# Mutations in a helical minibinder against a phage head-tail connector protein

The target was a phage gp6-like head-tail connector protein, of a family that helps join the viral head to its tail. Its site was a mostly helical surface, with a hydrophobic patch bordered by polar and charged side chains.

Target sequence: MKASELKAADLAGYLRIEPDDLDKTETVMLEAFLNAARNYAQNYTGQTIERLDPHEDVAIAVLCLAGDLYTNRDMYTQLKGTGNSVQNQTVRSILNMYCVNFVPGESELLGEEEG

Starting binder, 71 residues in two helices: SESERQIRKLRRKFEPVLRMARARAAEAAANAEGDEEEAEHAIYSENMVKDLERNMRKATEKLAELLAEDQ

The predicted pose of the binder on its target:
């Protein structure tokens, strides 16, 4: 299971949405949330999604994040913003394992490399 | 029109997600005062908002295309 290859049907299965209940509007929306989740993973780790594809746990993190976006399950922690839900902590724990070390273009995200 | 009705339906699904993402970004920005780790989290949270807004626009355009072809 590769993060770059996840489809609306995969996310629908994760969300327990019947495949026959996926209309064009739902399919487009699920794909948009998968794209947002993949972009988040790329920005968080500093790696392209293709570089993350060997790691099945990254695909799970993308599904979890997209699922949270879709169901508003993250409402439960939305005012915390710092990842107080178990799923948010799981996503971050997974993505932290694949963060690239310092990259010149990414050093601004760290903002403290003056030493 | 039916196309506009379906696009509004799509946007209504996105609105709670955007509201949640914006609230998380605002909380992260508030927590970023004097904390370098929270400042990085604020950047990621802001990027999530921008990505969701971009994906909503792209999804709206794609849905309009699909509905036009289905007629």

All structures and binding outcomes described here were computed, and none was measured. Initially, binder Leu10, Phe14, Val17 and Leu52 covered the patch around target Met29, Phe33 and Leu69, while binder Lys62 and Asp70 paired with target Glu31 and Lys24. Each candidate was compared with its parent, the best design up to that point.

## Asparagine 55 to glutamine

Under this mutation, the predicted interface became much stronger. Binder Asn55, in the second helix, had rested against target Ala32, Asn35 and Ala36. Glutamine kept the Asn35 and Ala36 contacts and added a hydrogen bond to Asn35, probably because its extra methylene brought the amide within reach. This candidate became the parent.

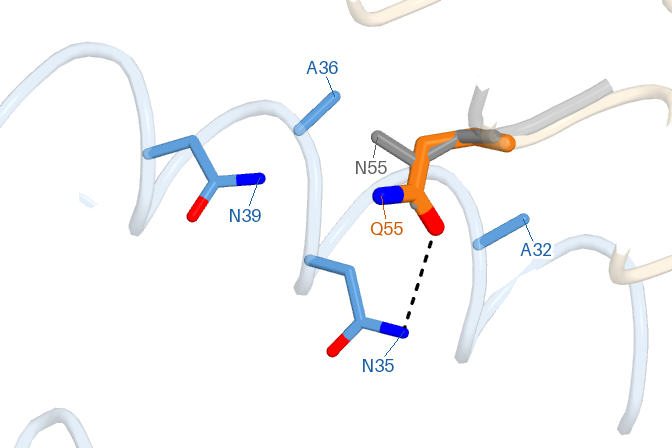
Binder asparagine 55 (gray) to glutamine (orange), with target Ala32, Asn35, Ala36 and Asn39 in blue. Here and below, any dashes link polar atoms that lie close in one sampled model; some don't hold up in repeat predictions, and the text doesn't count them.

## Lysine 13 to arginine, glutamine 55 to histidine, leucine 63 to phenylalanine

These mutations gave a much worse predicted binder. In the parent, Lys13 had lain against target Met29 and Phe33, Gln55 had bonded to target Asn35, and Leu63 had touched target Lys24 and Thr25. The candidate could not be placed reliably, so its contacts offered no explanation.

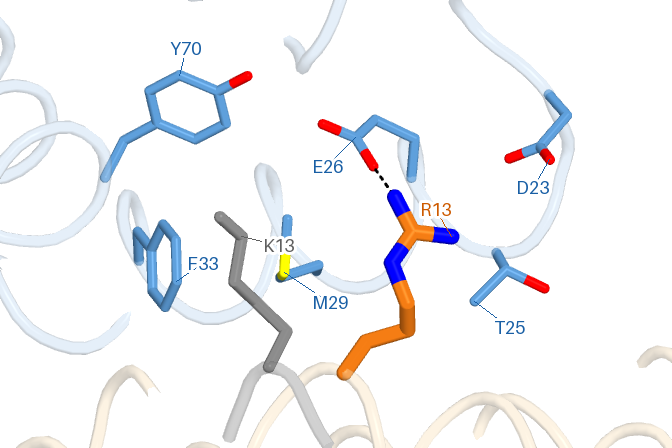
Lysine 13 to arginine, with target Glu26, Met29, Phe33 and Tyr70.

## Glutamine 6 to arginine, lysine 13 to arginine, arginine 24 to glutamine, glutamine 55 to asparagine

Predicted binding by this candidate fell far behind that of the parent. Binder Arg6 lost the hydrogen bond to target Thr25, and binder Asn55 the one to target Asn35. New links from binder Arg13 to target Glu26 and binder Gln24 to target Met75 did not compensate. Reversing the earlier mutation at position 55 probably contributed.

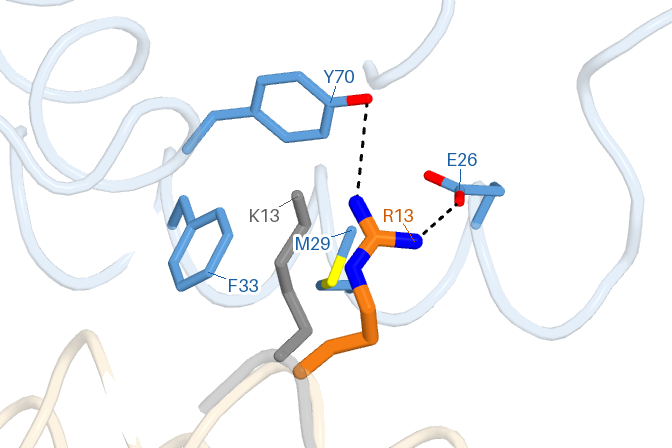
Lysine 13 to arginine, beside target Glu26, Met29, Phe33 and Tyr70.

## Arginine 24 to glutamate, glutamine 55 to asparagine, leucine 66 to isoleucine

Modelled binding after these mutations was much weaker. The binder shifted, its Glu24 lacked the salt bridge to target Asp74, and its Ile66 settled against target Lys24. Binder Asn55 again made no hydrogen bond to target Asn35, a plausible cause given the earlier single mutation.

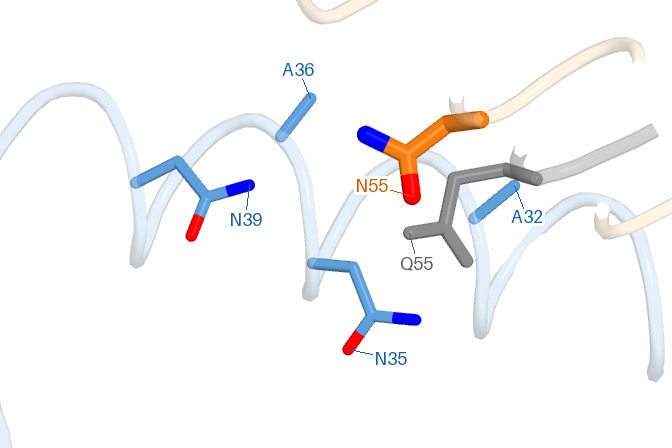
Glutamine 55 to asparagine, with target Ala32, Asn35 and Ala36.

## Alanine 28 to valine, asparagine 31 to proline, glutamate 38 to methionine, leucine 52 to phenylalanine

Under these mutations, the computed interface weakened. Binder Phe52 reached target Ala36 as well as Leu69, but binder Val28 left target Tyr76, and salt bridges to target Lys80 and Asp74 disappeared. These losses may have outweighed the added packing.

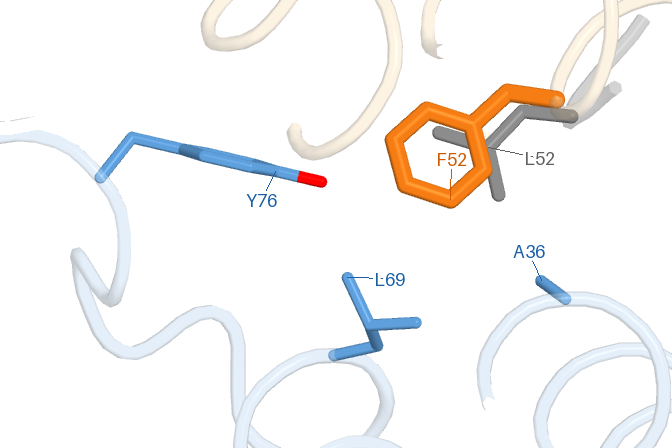
Leucine 52 to phenylalanine, with target Ala36, Leu69 and Tyr76.

## Arginine 24 to tryptophan, methionine 48 to phenylalanine, aspartate 51 to tryptophan, leucine 66 to aspartate

The prediction was a far worse binder. The tryptophans replaced side chains that had formed a salt bridge with target Asp74 and a hydrogen bond with target Asn39. So much added bulk may have been hard to accommodate, but no dependable binding arrangement emerged, and no single mutation could be blamed.

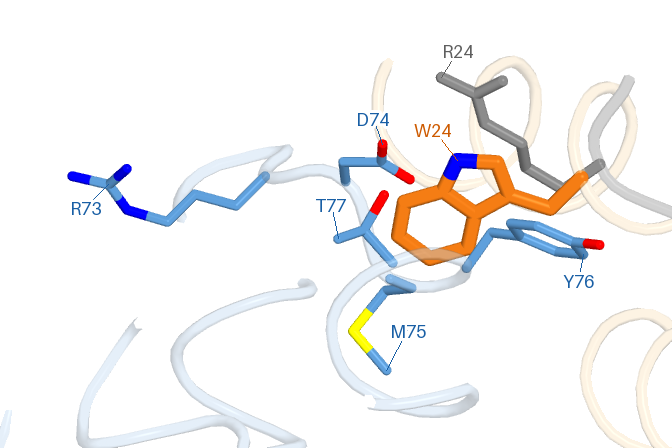
Arginine 24 to tryptophan, overlaid on the parent's pose, with target Asp74, Met75 and Tyr76.

## Phenylalanine 14 to lysine, valine 17 to methionine, aspartate 70 to histidine

This candidate trailed the parent widely in predicted binding, and its position on the target was uncertain. Binder Phe14 had covered target Ala32 and Phe33, so lysine would presumably have put a charge on a nonpolar surface. The valine touching target Leu69 and the aspartate paired with target Lys24 were also replaced.

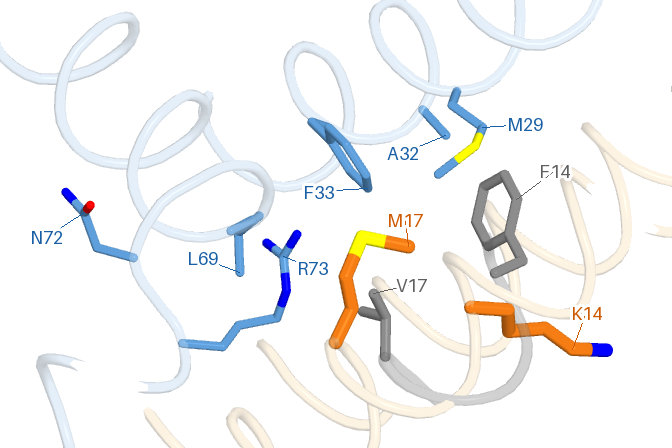
Valine 17 to methionine and phenylalanine 14 to lysine, with target Ala32, Phe33 and Leu69.

## Valine 17 to alanine, glutamine 55 to glutamate, aspartate 70 to serine

Computed binding after these mutations was about the same. Although the binder shifted, its Ala17 touched target Phe33 and Leu69, and its Ser70 held target Lys24 by a hydrogen bond instead of a salt bridge. Binder Glu55, as long as glutamine, kept the bond to target Asn35, suggesting that reach mattered more than charge there. The parent was retained.

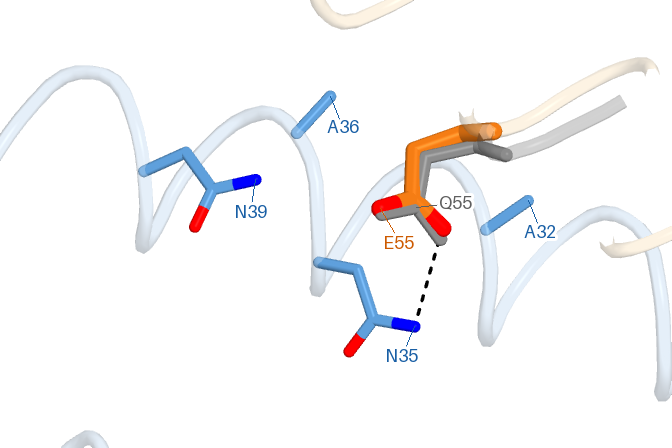
Glutamine 55 to glutamate, with target Ala32, Asn35 and Ala36.

## Arginine 24 to glutamate, glutamate 36 to arginine, methionine 48 to phenylalanine

With these mutations, the modelled interface grew stronger. Binder Met48, in the second helix, had contacted only target Tyr40, whereas phenylalanine also reached target Ala36, Leu69 and Met75. The ring's broader hydrophobic coverage was the likeliest reason, though it was not tested alone. Binder Glu24 gave up the salt bridge to target Asp74, and binder Arg36 made no lasting contact. All three mutations were carried forward.

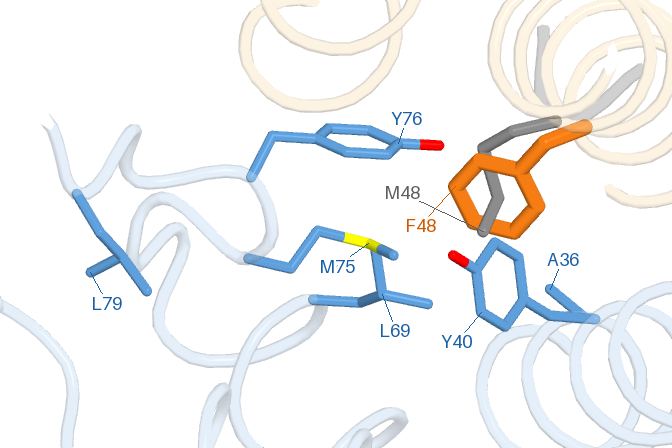
Methionine 48 to phenylalanine, with target Ala36, Tyr40, Leu69 and Met75.

## Valine 17 to isoleucine

This mutation brought essentially no change in predicted binding. In the first helix, isoleucine kept valine's contacts with target Phe33 and Leu69 and added target Arg73, while binder Pro16 left target Asn72. The extra carbon apparently offered no net benefit, and valine was kept.

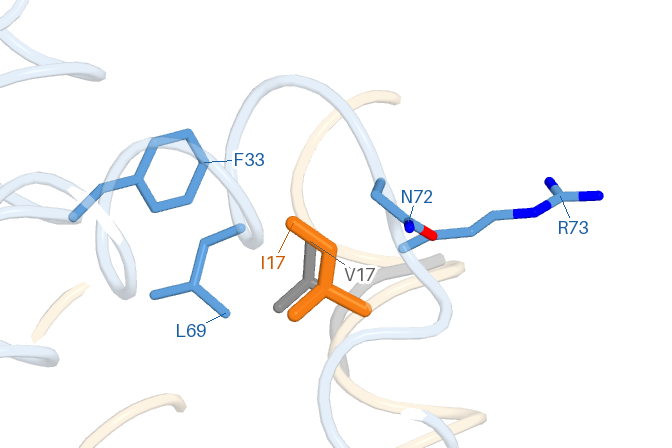
Valine 17 to isoleucine, with target Phe33, Leu69, Asn72 and Arg73.

## Glutamine 6 to glutamate, lysine 13 to leucine, alanine 23 to methionine, glutamate 40 to arginine

Predicted binding by this candidate surpassed that of the parent. The binder shifted, bringing its Arg40 against target Phe102 and its His41 against target Arg92. Binder Leu13 retained only target Met29, a suitably nonpolar partner. Binder Glu6 still bonded to target Thr25 despite the like charge of nearby target Asp23, and binder Met23 made no persistent contact. The extended second-helix interface may have helped, but the effects could not be separated. This candidate became the parent.

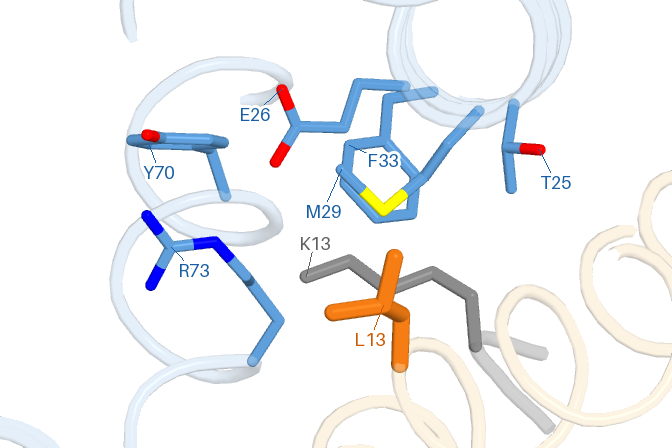
Lysine 13 to leucine, with target Glu26, Met29, Phe33 and Tyr70.

## Lysine 9 to leucine, leucine 13 to lysine, phenylalanine 14 to isoleucine, phenylalanine 48 to isoleucine

Binding after these mutations was predicted to be far weaker. Binder Ile14 retained only target Phe33, and binder Ile48 only target Tyr40, suggesting that the smaller, branched side chains could not span the surfaces the rings had covered. Binder Leu9 lost the salt bridge to target Asp23, although binder Lys13 gained one with target Glu26.

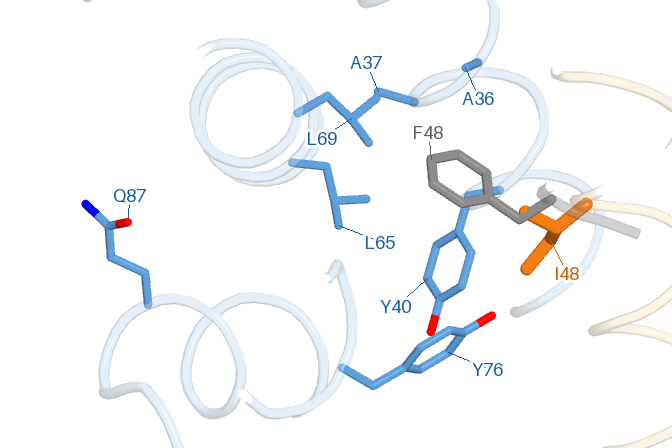
Phenylalanine 48 to isoleucine, with target Ala36, Tyr40, Leu65 and Leu69.

## Leucine 10 to methionine, phenylalanine 14 to leucine, alanine 59 to glycine

Under these mutations, the predicted interface became weaker. Binder Met10 added a contact with target Val28, but binder Leu14 no longer reached target Ala32. Binder Gly59 only grazed the target and, being flexible, may have destabilized the second helix.

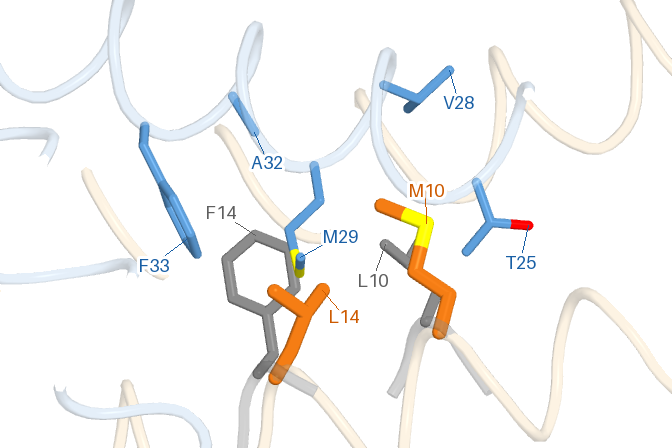
Leucine 10 to methionine and phenylalanine 14 to leucine, with target Val28, Met29, Ala32 and Phe33.

## Valine 17 to alanine

This mutation made no appreciable difference to computed binding and was not adopted. Alanine still touched target Phe33 and Leu69, and binder Leu52 gained a contact with that phenylalanine. Together with the isoleucine result, this suggested some tolerance for size at position 17.

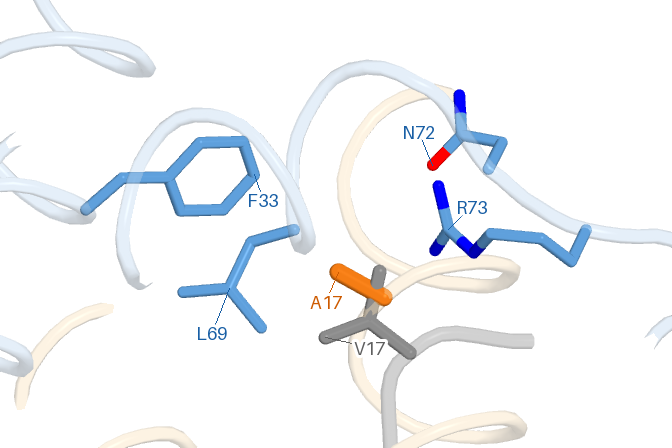
Valine 17 to alanine, with target Phe33 and Leu69.

## Lysine 9 to arginine, alanine 21 to valine, asparagine 31 to proline

Modelled binding by this candidate resembled that of the parent, which was kept. Binder Arg9 preserved the salt bridge to target Asp23, binder Val21 merely brushed target Leu69, and binder Pro31 had no regular partner. As the binder shifted, its Ile43 met target Tyr40 and Leu65, perhaps offsetting contacts lost by its Tyr44 and Phe48.

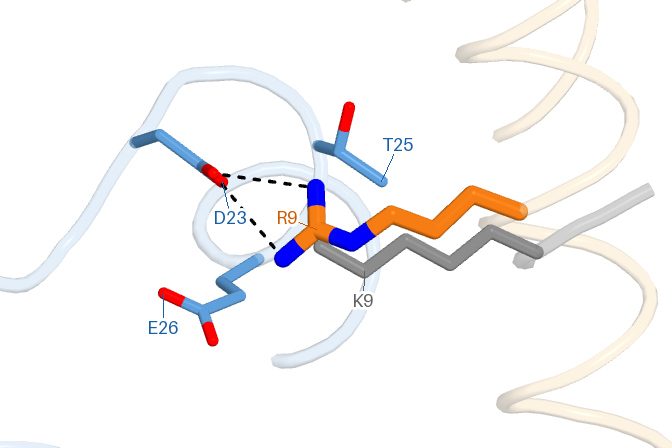
Lysine 9 to arginine, with target Asp23, Thr25 and Glu26.

## Valine 17 to leucine, glutamate 24 to lysine, arginine 40 to phenylalanine, leucine 67 to aspartate

Expected binding after these mutations was weaker. Binder Phe40 lost target Phe102 and made a backbone hydrogen bond to target Arg92, while binder Lys24 left target Val86. Yet binder Leu17 added target Arg73, and binder Asp67 formed a salt bridge with target Lys24. These mixed changes did not clearly explain the decline.

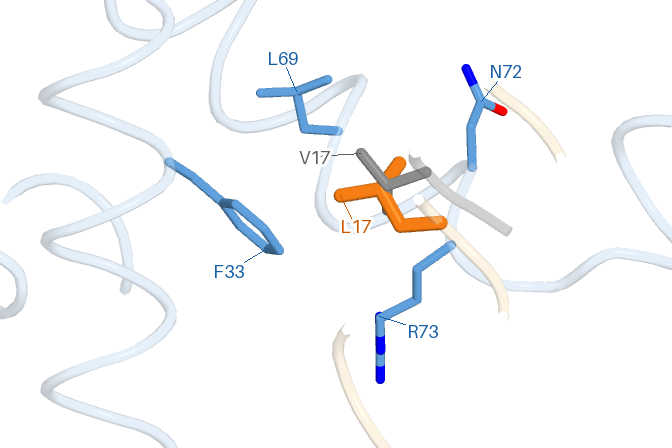
Valine 17 to leucine, with target Phe33, Leu69 and Arg73.

## Leucine 13 to tyrosine, phenylalanine 14 to glutamate, arginine 40 to lysine, aspartate 70 to glycine

With these mutations, the computed interface became weaker. Binder Glu14 abandoned target Met29, Ala32 and Phe33, consistent with a charge being ill suited to that patch. Binder Lys40 lost target Phe102, and binder Gly70 lost the salt bridge to target Lys24. A new contact between binder Tyr13 and target Arg73 did not make up the difference.

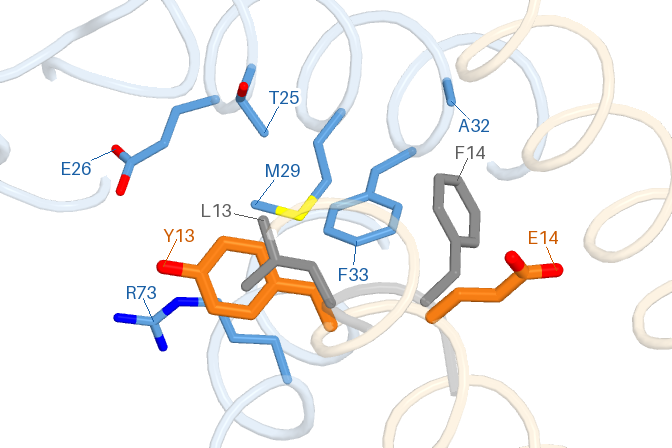
Leucine 13 to tyrosine and phenylalanine 14 to glutamate, with target Met29, Ala32, Phe33 and Arg73.

## Proline 16 to tyrosine, arginine 36 to aspartate, histidine 41 to tyrosine, tyrosine 44 to tryptophan

These mutations produced a much worse binder in the prediction. Binder Trp44 lost target Tyr40 and the hydrogen bond to the backbone of target Tyr44, possibly for want of tyrosine's hydroxyl. Binder Tyr16 touched target Met75 instead of Arg73, binder Tyr41 stayed on target Arg92, and binder Asp36 had no stable partner. The contacts only partly explained so large a loss.

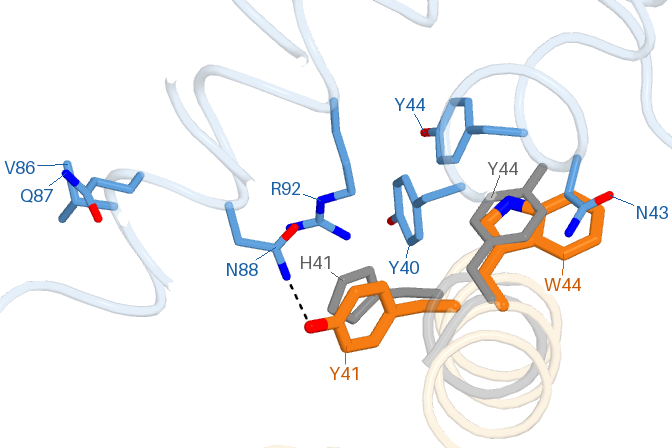
Histidine 41 to tyrosine and tyrosine 44 to tryptophan, with target Tyr40, Tyr44 and Arg92.

## Glutamine 55 to serine

Predicted binding by the serine candidate trailed that of the parent. The short side chain touched only target Ala32, losing target Ala36 and the hydrogen bond to target Asn35. Binder Asp51 also moved its hydrogen bond from target Asn39 to Asn43. Like asparagine, serine appeared too short to substitute for glutamine.

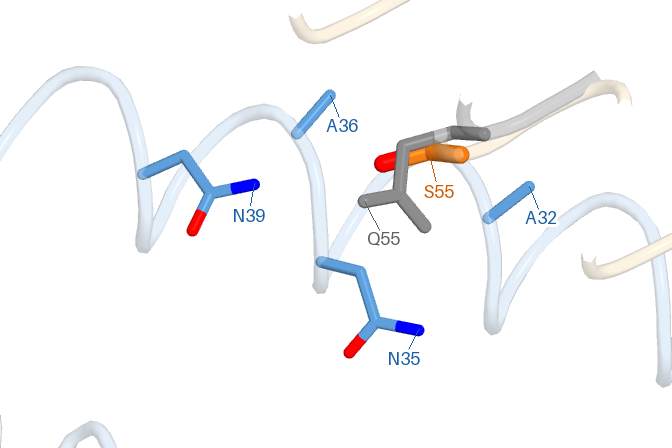
Glutamine 55 to serine, with target Ala32, Asn35, Ala36 and Asn39.

## The resulting design and the target's preferences

The best design carried Glu6, Leu13, Met23, Glu24, Arg36, Arg40, Phe48 and Gln55. It was predicted to bind far better than the starting binder, through a confidently modelled interface.

Final sequence: SESEREIRKLRRLFEPVLRMARMEAAEAAANAEGDREEARHAIYSENFVKDLERQMRKATEKLAELLAEDQ

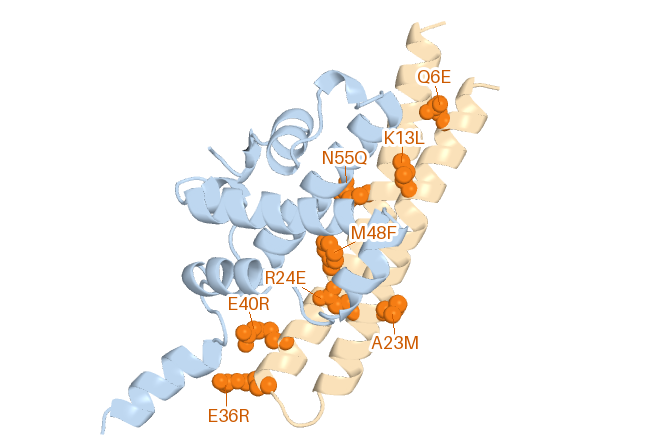
The final complex, with the target pale blue, the binder pale orange and side chains that differ from the start as orange spheres.

The predictions most clearly favored a long polar side chain at binder position 55, able to hydrogen-bond to target Asn35. Evidence from combined mutations also favored aromatic rings on the hydrophobic surface: binder Phe14 over target Met29, Ala32 and Phe33, binder Phe48 among target Ala36, Tyr40, Leu65 and Leu69, and binder Tyr44 against target Tyr40 and Tyr44. Binder position 17 accepted alanine, valine or isoleucine about equally.

At the edges, the favored design paired a positive residue at binder position 9 with target Asp23, binder Arg40 with target Phe102, and binder Asp70 with target Lys24, although none was tested alone. The predictions argued against shortening binder residue 55 and, less directly, against charged or smaller residues at 14, isoleucine at 48 and tryptophan at 44.